# Tuning a minibinder against a thioredoxin domain

The starting design was a helical minibinder of 87 residues, set against a thioredoxin domain-containing protein from Geminigeraceae. However believable, all structures and binding outcomes here were computed, not measured.

Target sequence: MEGQVLDGSIEIAWREGGETKKETISSLFKGKRSVLFAVPGAFTPTCSEKHLPGFIAQSDEFKQSGVDLIVCLSVNDPFVMAAWAEQQGAGDKVKLVADGNGTFSKSVGQLSDKTAHNMGMRSERYAIVIDSDLKVEYFAKGDGSFAGPVLEFLRSSKK

Starting binder: QRFLEAAARGDAEGVSEEEYDEFGNYLRRELGEEIGLDPDSPSARYQYRAIARAIVSSDYSSYSPSFARALRRIRRRLRREYRRRRQ

Folding the sequences together gives this model.
């Protein structure tokens, strides 16, 4: 995935001010240096106990390393993602976005079959760093996708 | 190596960035299969360096519970090995 340019035409969604907002990948990320991490599902144990809280807790360190935006993505609807954001206290530190149709996750080859867990099609666990031109600078799956490894990359690769 | 001593004590004071790189490279090379992060991925250097930092500082708060347990087990093993060599 490193070196790949994201499909900027793909839409994702979130809740804001009582409305469902839809934006393209291009509209959200272009012109910024961003971190996107993806999880198999909102409210699930590891996602709620470690993955998302880790990025929230270190949001100032990411900002100091030149990150303009931190996004948490899941194959959930925008109402579920909004409820999870509130429960987690994400505030303005991490933007939770819905990939409810799985389109983004499919486009990056990270859509997977979780029907054995009664979860349907879901995202794998991963993180990427996205440059201002939608190019992926860093990709890691599983435990390499937590805040520590991502921050290590950003501190070592300052621009 | 000094990173083995630092890992055995759990003391990050005085550990250089070069020493974290050396320890990360050791973990990647010698323990990559047990750790389970792809040692050949373009991002492996950063992943293993972050793990090295976590082991030396004994701070696993940013990792999954199962992964943190694996890292603690590795640290205990390295501590025992370091102590045997010193004797």
């Amino acid at each position: 995935m490193e070196g790949q340019v994201l499909d900027g035409s793909i839409e994702i969604a979130w809740r804001e001010g009582g409305e469902t907002k839809k934006e393209t990948i291009s509209s959200l990320f272009k012109g910024k240096r961003s971190v996107l991490f993806a999880v198999p599902g909102a409210f699930t144990p590891t996602c709620s106990e470690k993955h998302l809280p880790g990025f929230i807790a270190q949001s100032d360190e990411f900002k100091q390393s030149g990150v303009d935006l931190i996004v948490c993505l899941s194959v959930n609807d925008p109402f579920v993602m909004a409820a999870w954001a509130e429960q987690q206290g994400a505030g303005d530190k991490v933007k939770l976005v819905a990939d409810g149709n799985g389109t983004f996750s499919k486009s990056v080859g990270q859509l997977s079959d979780k029907t054995a867990h009664n979860m349907g099609m879901r995202s794998e666990r991963y993180a990427i760093v996205i440059d201002s031109d939608l190019k992926v600078e860093y990709f890691a799956k599983g435990d390499g996708s937590f805040a520590g490894p991502v921050l290590e990359f950003l501190r070592s690769s300052k621009k | 190596q000094r990173f083995l001593e630092a890992a055995a004590r759990g003391d990050a004071e005085g550990v250089s960035e070069e020493e974290y790189d050396e320890f990360g490279n050791y973990l990647r090379r010698e323990l990559g299969e047990e750790i389970g992060l792809d040692p050949d991925s373009p991002s492996a250097r950063y992943q293993y360096r972050a793990i090295a930092r976590a082991i030396v500082s004994s701070d696993y708060s940013s990792y999954s519970p199962s992964f943190a347990r694996a890292l603690r087990r590795i640290r205990r093993r390295l501590r025992r090995e370091y102590r045997r060599r010193r004797q």

The binder's third helix supplied most of the interface. Tyr46 lay against the target's Tyr138, Glu152, Phe153 and Ser156, while Gln47 and Ala50 covered a patch formed by target Ala140, Gly144 and Pro149. Arg49 and Arg53 formed salt bridges to target Glu152. Outside that helix, the binder's Tyr63 rested on target Pro149, and its Leu37, Ser64 and Phe67 surrounded target Asp143.

Each trial mutated the best design so far, called the parent.

## Trial 1

E19D, Q47K and P65S together ranked lower than the starting design. The variant could not be placed reliably on the target. Only Gln47 had made substantial contact, so a lysine charge beside the uncharged target Ala140 and Gly144 was a plausible cause.

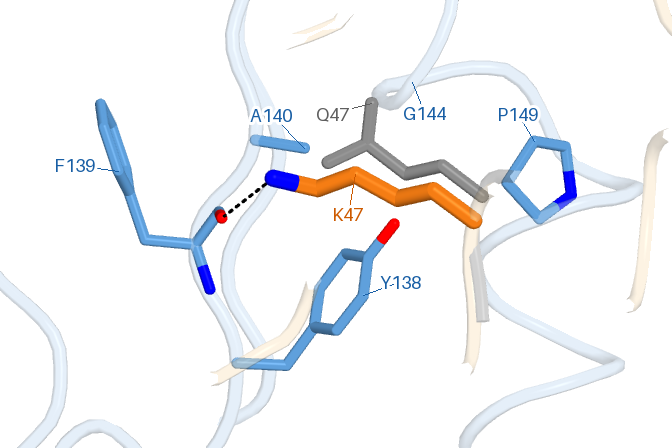
Q47K near target Ala140 and Gly144, with the old side chain gray, the new one orange and target residues blue. The close-ups each come from a single predicted structure, whose polar contacts are dashed; the discussion ignores those that don't recur across predictions.

## Trial 2

Y46A with Y63A underperformed badly in silico, leaving no dependable binding arrangement. Alanine removed the rings that had covered target Tyr138, Phe153 and Pro149, probably sacrificing much of the buried nonpolar surface.

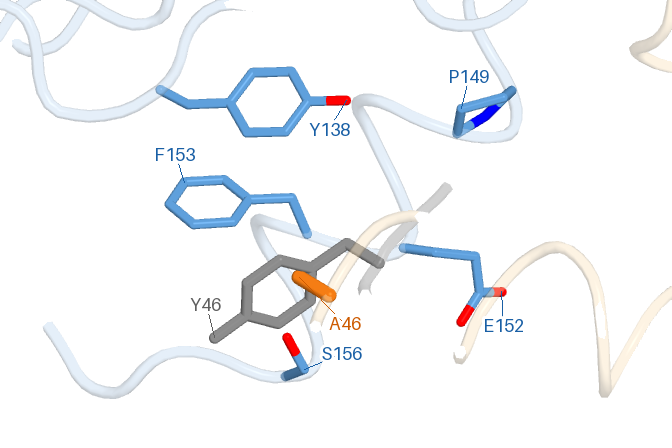
Y46A beside target Tyr138, Glu152, Phe153 and Ser156.

## Trial 3

Combining Y46F and A50K ranked far lower, and the binder's placement became uncertain. Phenylalanine removed only a hydroxyl, whereas lysine put a long, charged chain where a methyl group had met target Pro149. Crowding seemed likely, though neither mutation was tested alone.

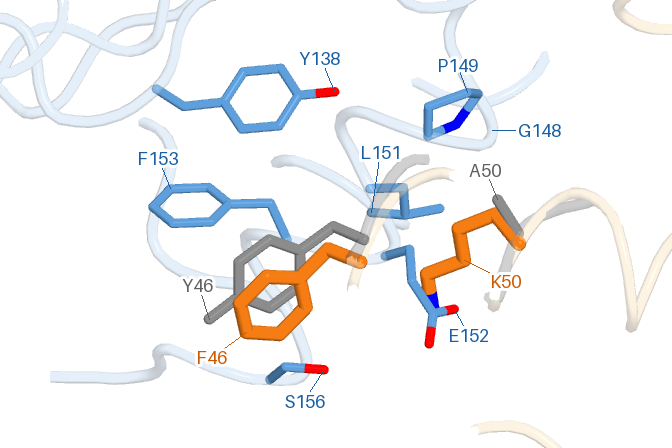
Y46F and A50K overlaid on the parent's pose, near target Tyr138, Pro149 and Phe153.

## Trial 4

G32P plus S61E outperformed the parent in silico, and both were carried forward. Ser61 had only grazed target Lys50, but Glu61 made a salt bridge and a backbone hydrogen bond to it. The binder's Tyr63 also gained contact with target Phe146. Position 32 had no lasting target contact before or after, suggesting that better anchoring of the loop around Glu61 drove the gain.

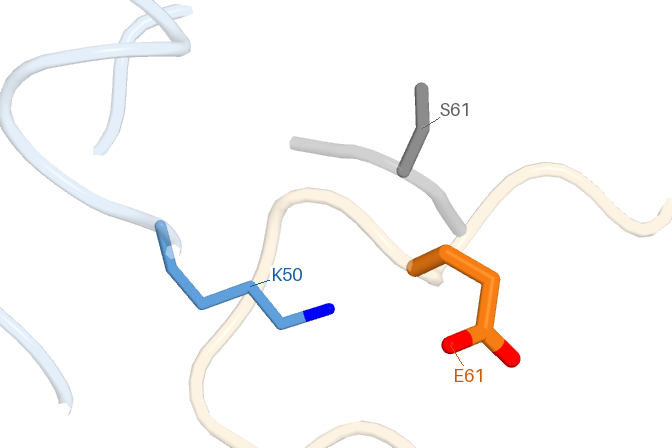
S61E beside target Lys50.

## Trial 5

With Y46F, Q47M and Y63K, the design ranked far lower and yielded no convincing complex. Tyr63 had been lying against target Phe146 and Pro149, a nonpolar surface that should suit a ring better than lysine. The helix mutations may have added to the loss.

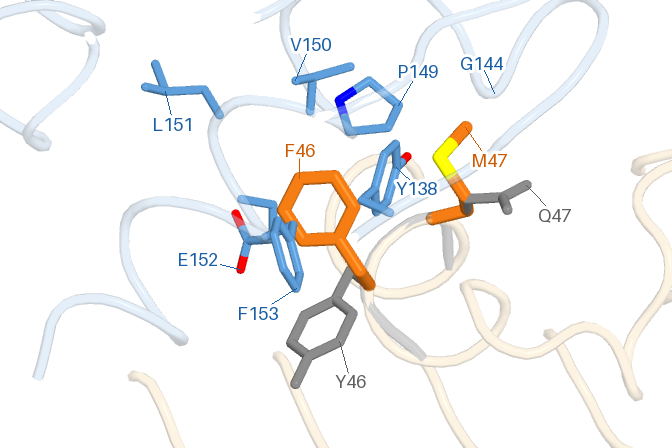
Q47M and Y46F overlaid on the parent's pose, near target Tyr138, Gly144 and Phe153.

## Trial 6

R53K, E61G and S64T underperformed by a wide margin in silico. Lys53 preserved the salt bridge to target Glu152, but Gly61 kept only the backbone hydrogen bond to target Lys50. Thr64 lost serine's hydrogen bond to target Asp143, and Tyr63 left target Phe146. These losses pointed to a loosened binder loop.

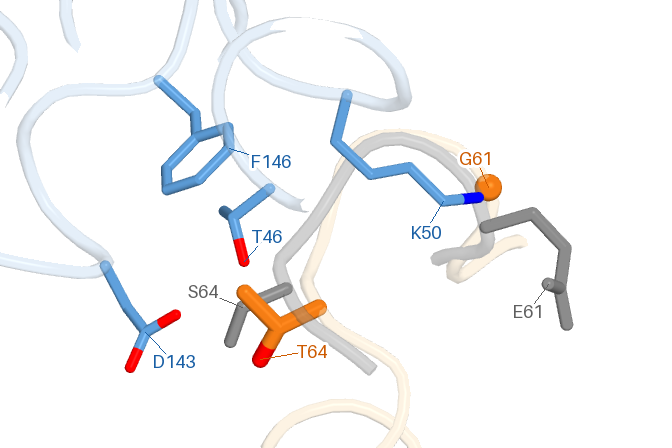
S64T and E61G with target Thr46, Lys50, Asp143 and Phe146.

## Trial 7

The variant carrying Y46E, R49W and R53I ranked far lower, with no trustworthy placement. It removed both arginines paired with target Glu152 and replaced a neighboring ring with an acid, probably turning charge attraction into repulsion.

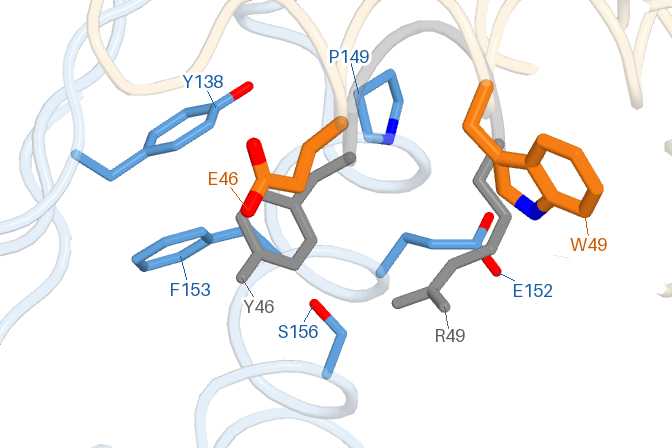
Y46E and R49W near target Tyr138, Glu152 and Ser156.

## Trial 8

E61A and F67H underperformed heavily in silico, and the complex was left unresolved. Alanine could not sustain the salt bridge to target Lys50, while the smaller, more polar histidine may have replaced Phe67 poorly against target Asp143.

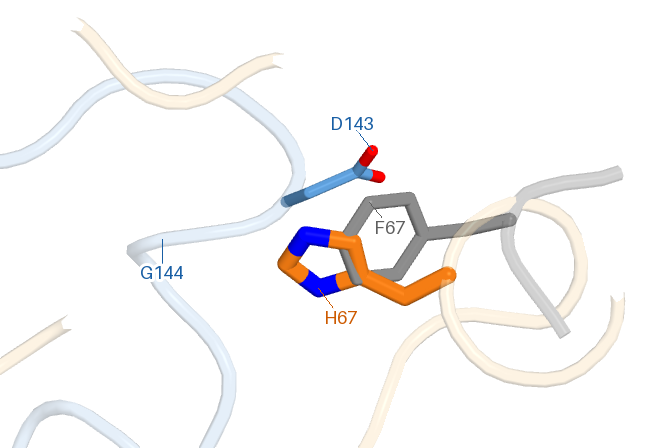
F67H beside target Asp143 and Gly144.

## Trial 9

S62W with L78V ranked higher and became the parent. Where Ser62 had merely brushed the target, Trp62 spread across its Lys50, Pro53, Gly54 and Ala57. Small side chains on a helix can leave room for a broad ring, and this packing apparently outweighed the loss of Glu61's salt bridge. Neither leucine nor valine at position 78 consistently touched the target.

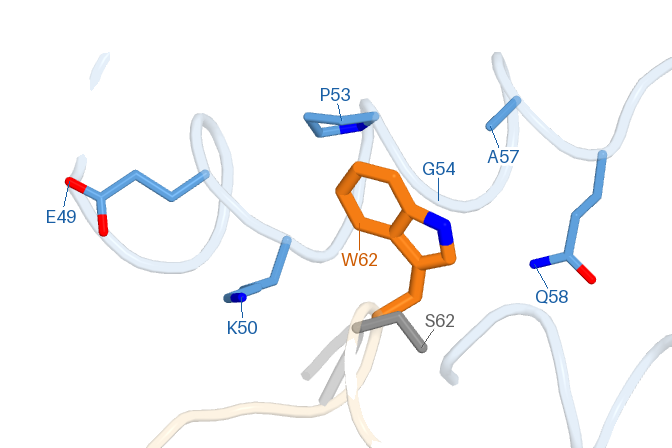
S62W with target Lys50, Pro53, Gly54 and Ala57.

## Trial 10

Pairing L37F with F67E ranked far lower and gave no reliable docking. Both original residues had leaned on target Asp143. Glutamate there would be expected to repel that acid, and the bulkier Phe37 may also have fitted poorly.

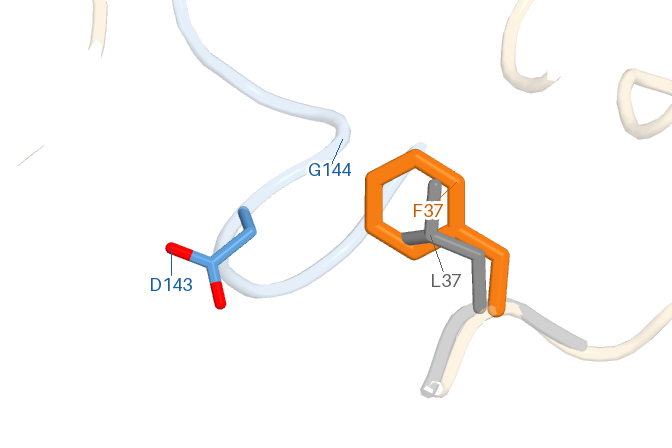
L37F overlaid on the parent's pose, beside target Asp143 and Gly144.

## Trial 11

L37Y, Q47E and W62Y underperformed in silico. Tyr37 retained contact with target Asp143, while Glu47 gained a hydrogen bond to the backbone of target Gly144 but brought negative charge near Asp143. Tyr62 met target Ala57 and Gln58, leaving most of tryptophan's patch.

The binder also shifted, separating Ser43 from target Tyr138 and Phe139 and bringing Arg53 near target Arg155. Like charges and lost packing could both have contributed.

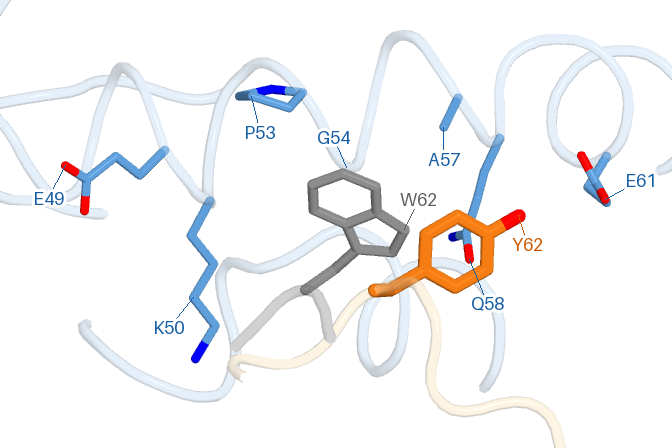
W62Y near target Lys50, Pro53, Ala57 and Gln58.

## Trial 12

Y46L and P65M ranked far lower, without a well-defined complex. Pro65 had only skimmed the target, whereas Tyr46 had covered its Glu152, Phe153 and Ser156. Leucine perhaps lacked the necessary reach and flat face, although replacing proline could also have altered the fourth helix.

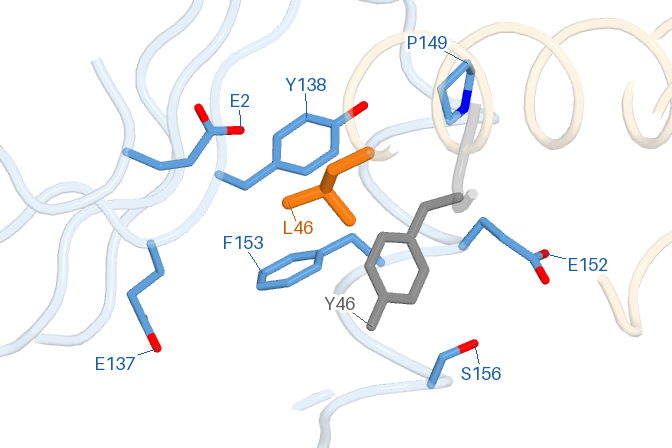
Y46L overlaid on the parent's pose, near target Glu152, Phe153 and Ser156.

## Trial 13

Together, L37E, A50V and Y63N underperformed sharply in silico. No credible placement emerged, and each mutation offered a possible reason. Glu37 put an acid by target Asp143, Val50 added bulk against target Pro149 and Glu152, and Asn63 removed the ring covering target Phe146 and Pro149.

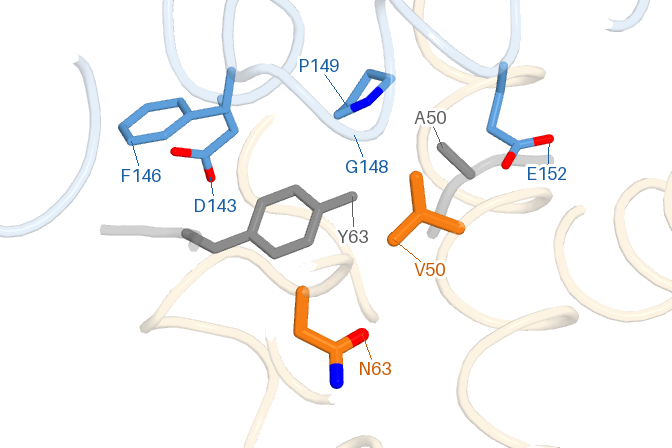
A50V and Y63N with target Phe146, Pro149 and Glu152.

## Trial 14

W62S plus F67Y ranked far lower, leaving the binding geometry in doubt. Serine gave up tryptophan's coverage around target Pro53. Earlier parents had docked with Ser62, however, so the added hydroxyl near target Asp143 may have mattered too.

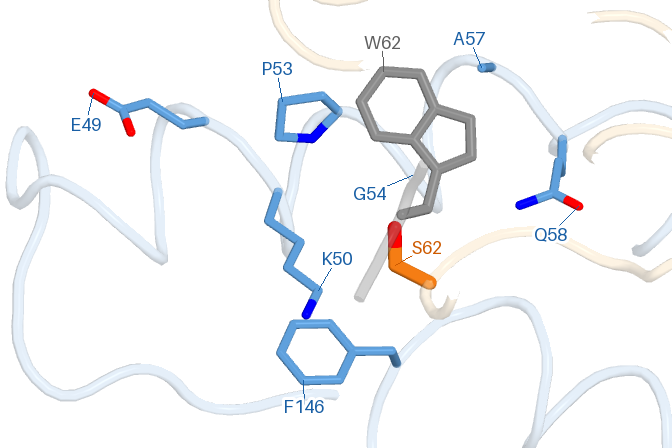
W62S near target Lys50, Pro53, Gly54 and Ala57.

## Trial 15

L37A, Y46F and Q47M strongly underperformed the parent in silico. Phe46 occupied much the same site as tyrosine, and Met47 touched target Asp143 and Gly144 but left Ala140. Ala37 no longer reached Asp143, and the binder's Pro42 and Ser43 lost their respective contacts with target Glu2 and Phe139. The cost seemed to be spread across the interface.

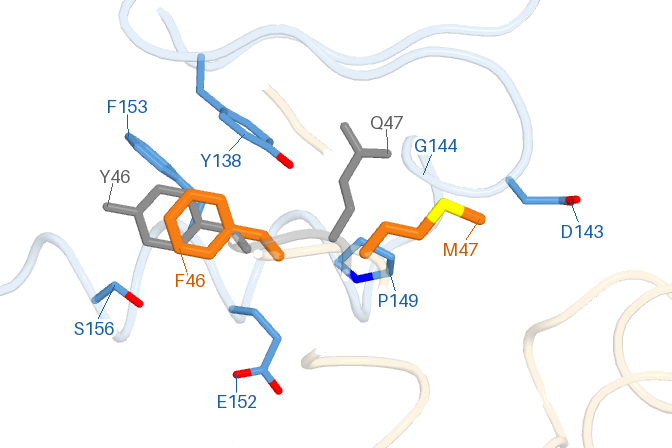
Y46F and Q47M with target Tyr138, Asp143, Gly144 and Phe153.

## Trial 16

Q47Y, P65S and A70R ranked higher, and all were kept. Tyr47 preserved glutamine's contacts with target Ala140 and Gly144 and extended to Tyr138 and Pro149. Arg70 formed a salt bridge to target Asp143 from a previously unengaged position, while Ser65 remained peripheral. The binder's Ser41 and Ser43 also gained hydrogen bonds to target Glu2. Broader packing and charge pairing probably both helped, but their shares could not be separated.

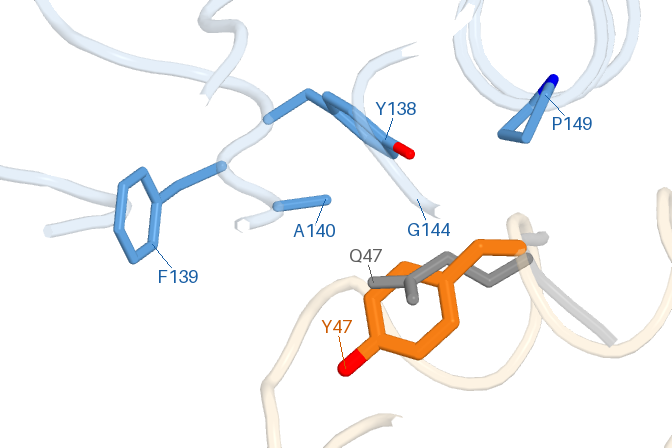
Q47Y among target Tyr138, Ala140, Gly144 and Pro149.

## Trial 17

E61S with W62S underperformed in silico. Ser61 maintained the backbone hydrogen bond to target Lys50, but Ser62 made only glancing contacts, and Arg70 lost its salt bridge to target Asp143. The result was consistent with tryptophan serving as an anchor.

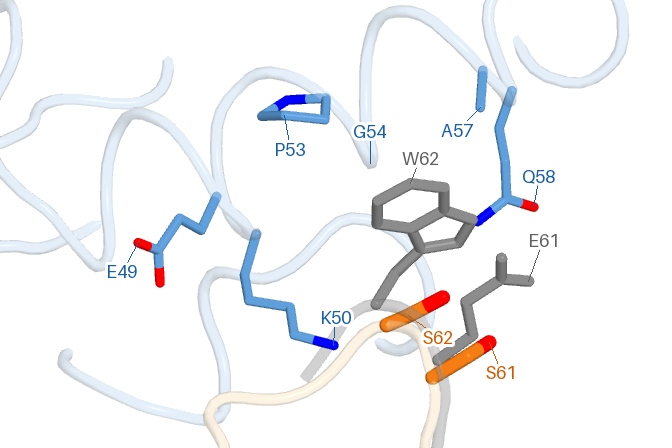
W62S and E61S near target Lys50, Pro53, Ala57 and Gln58.

## The resulting design

The best design came from trial 16 and ranked far higher than the start, with a confidently predicted interface. It carried G32P, Q47Y, S61E, S62W, P65S, A70R and L78V.

Final binder: QRFLEAAARGDAEGVSEEEYDEFGNYLRRELPEEIGLDPDSPSARYYYRAIARAIVSSDYEWYSSSFARRLRRIRRRVRREYRRRRQ

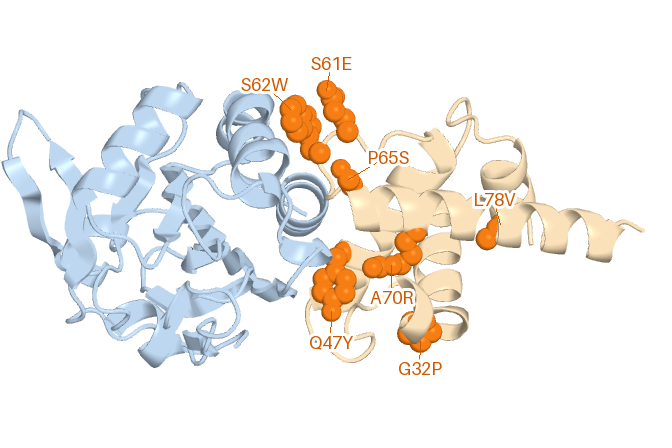
The final complex, with the target pale blue, the binder pale orange and side chains that differ from the start as orange spheres.

## What this target wants

Because mutations always came in groups, preferences at single positions remain inferences. The predictions favored aromatic rings on the target's nonpolar patches: Tyr46 against Phe153, Tyr47 spanning Tyr138 and Pro149, Tyr63 on Pro149, and Trp62 over Pro53, Gly54 and Ala57. Among these large residues, binder position 50 fared best as a small alanine.

They also favored positive partners for the target's acids, with Arg49 and Arg53 at Glu152 and Arg70 at Asp143. The binder's Leu37 and Phe67 supplied packing around that aspartate, and Ser64 a hydrogen bond. Position 61 ultimately held target Lys50 through a backbone hydrogen bond, leaving the value of its charge less certain.

For better predicted binding, avoid acids facing target Asp143 or Glu152, extra bulk at binder position 50, and small or charged replacements for the aromatic anchors.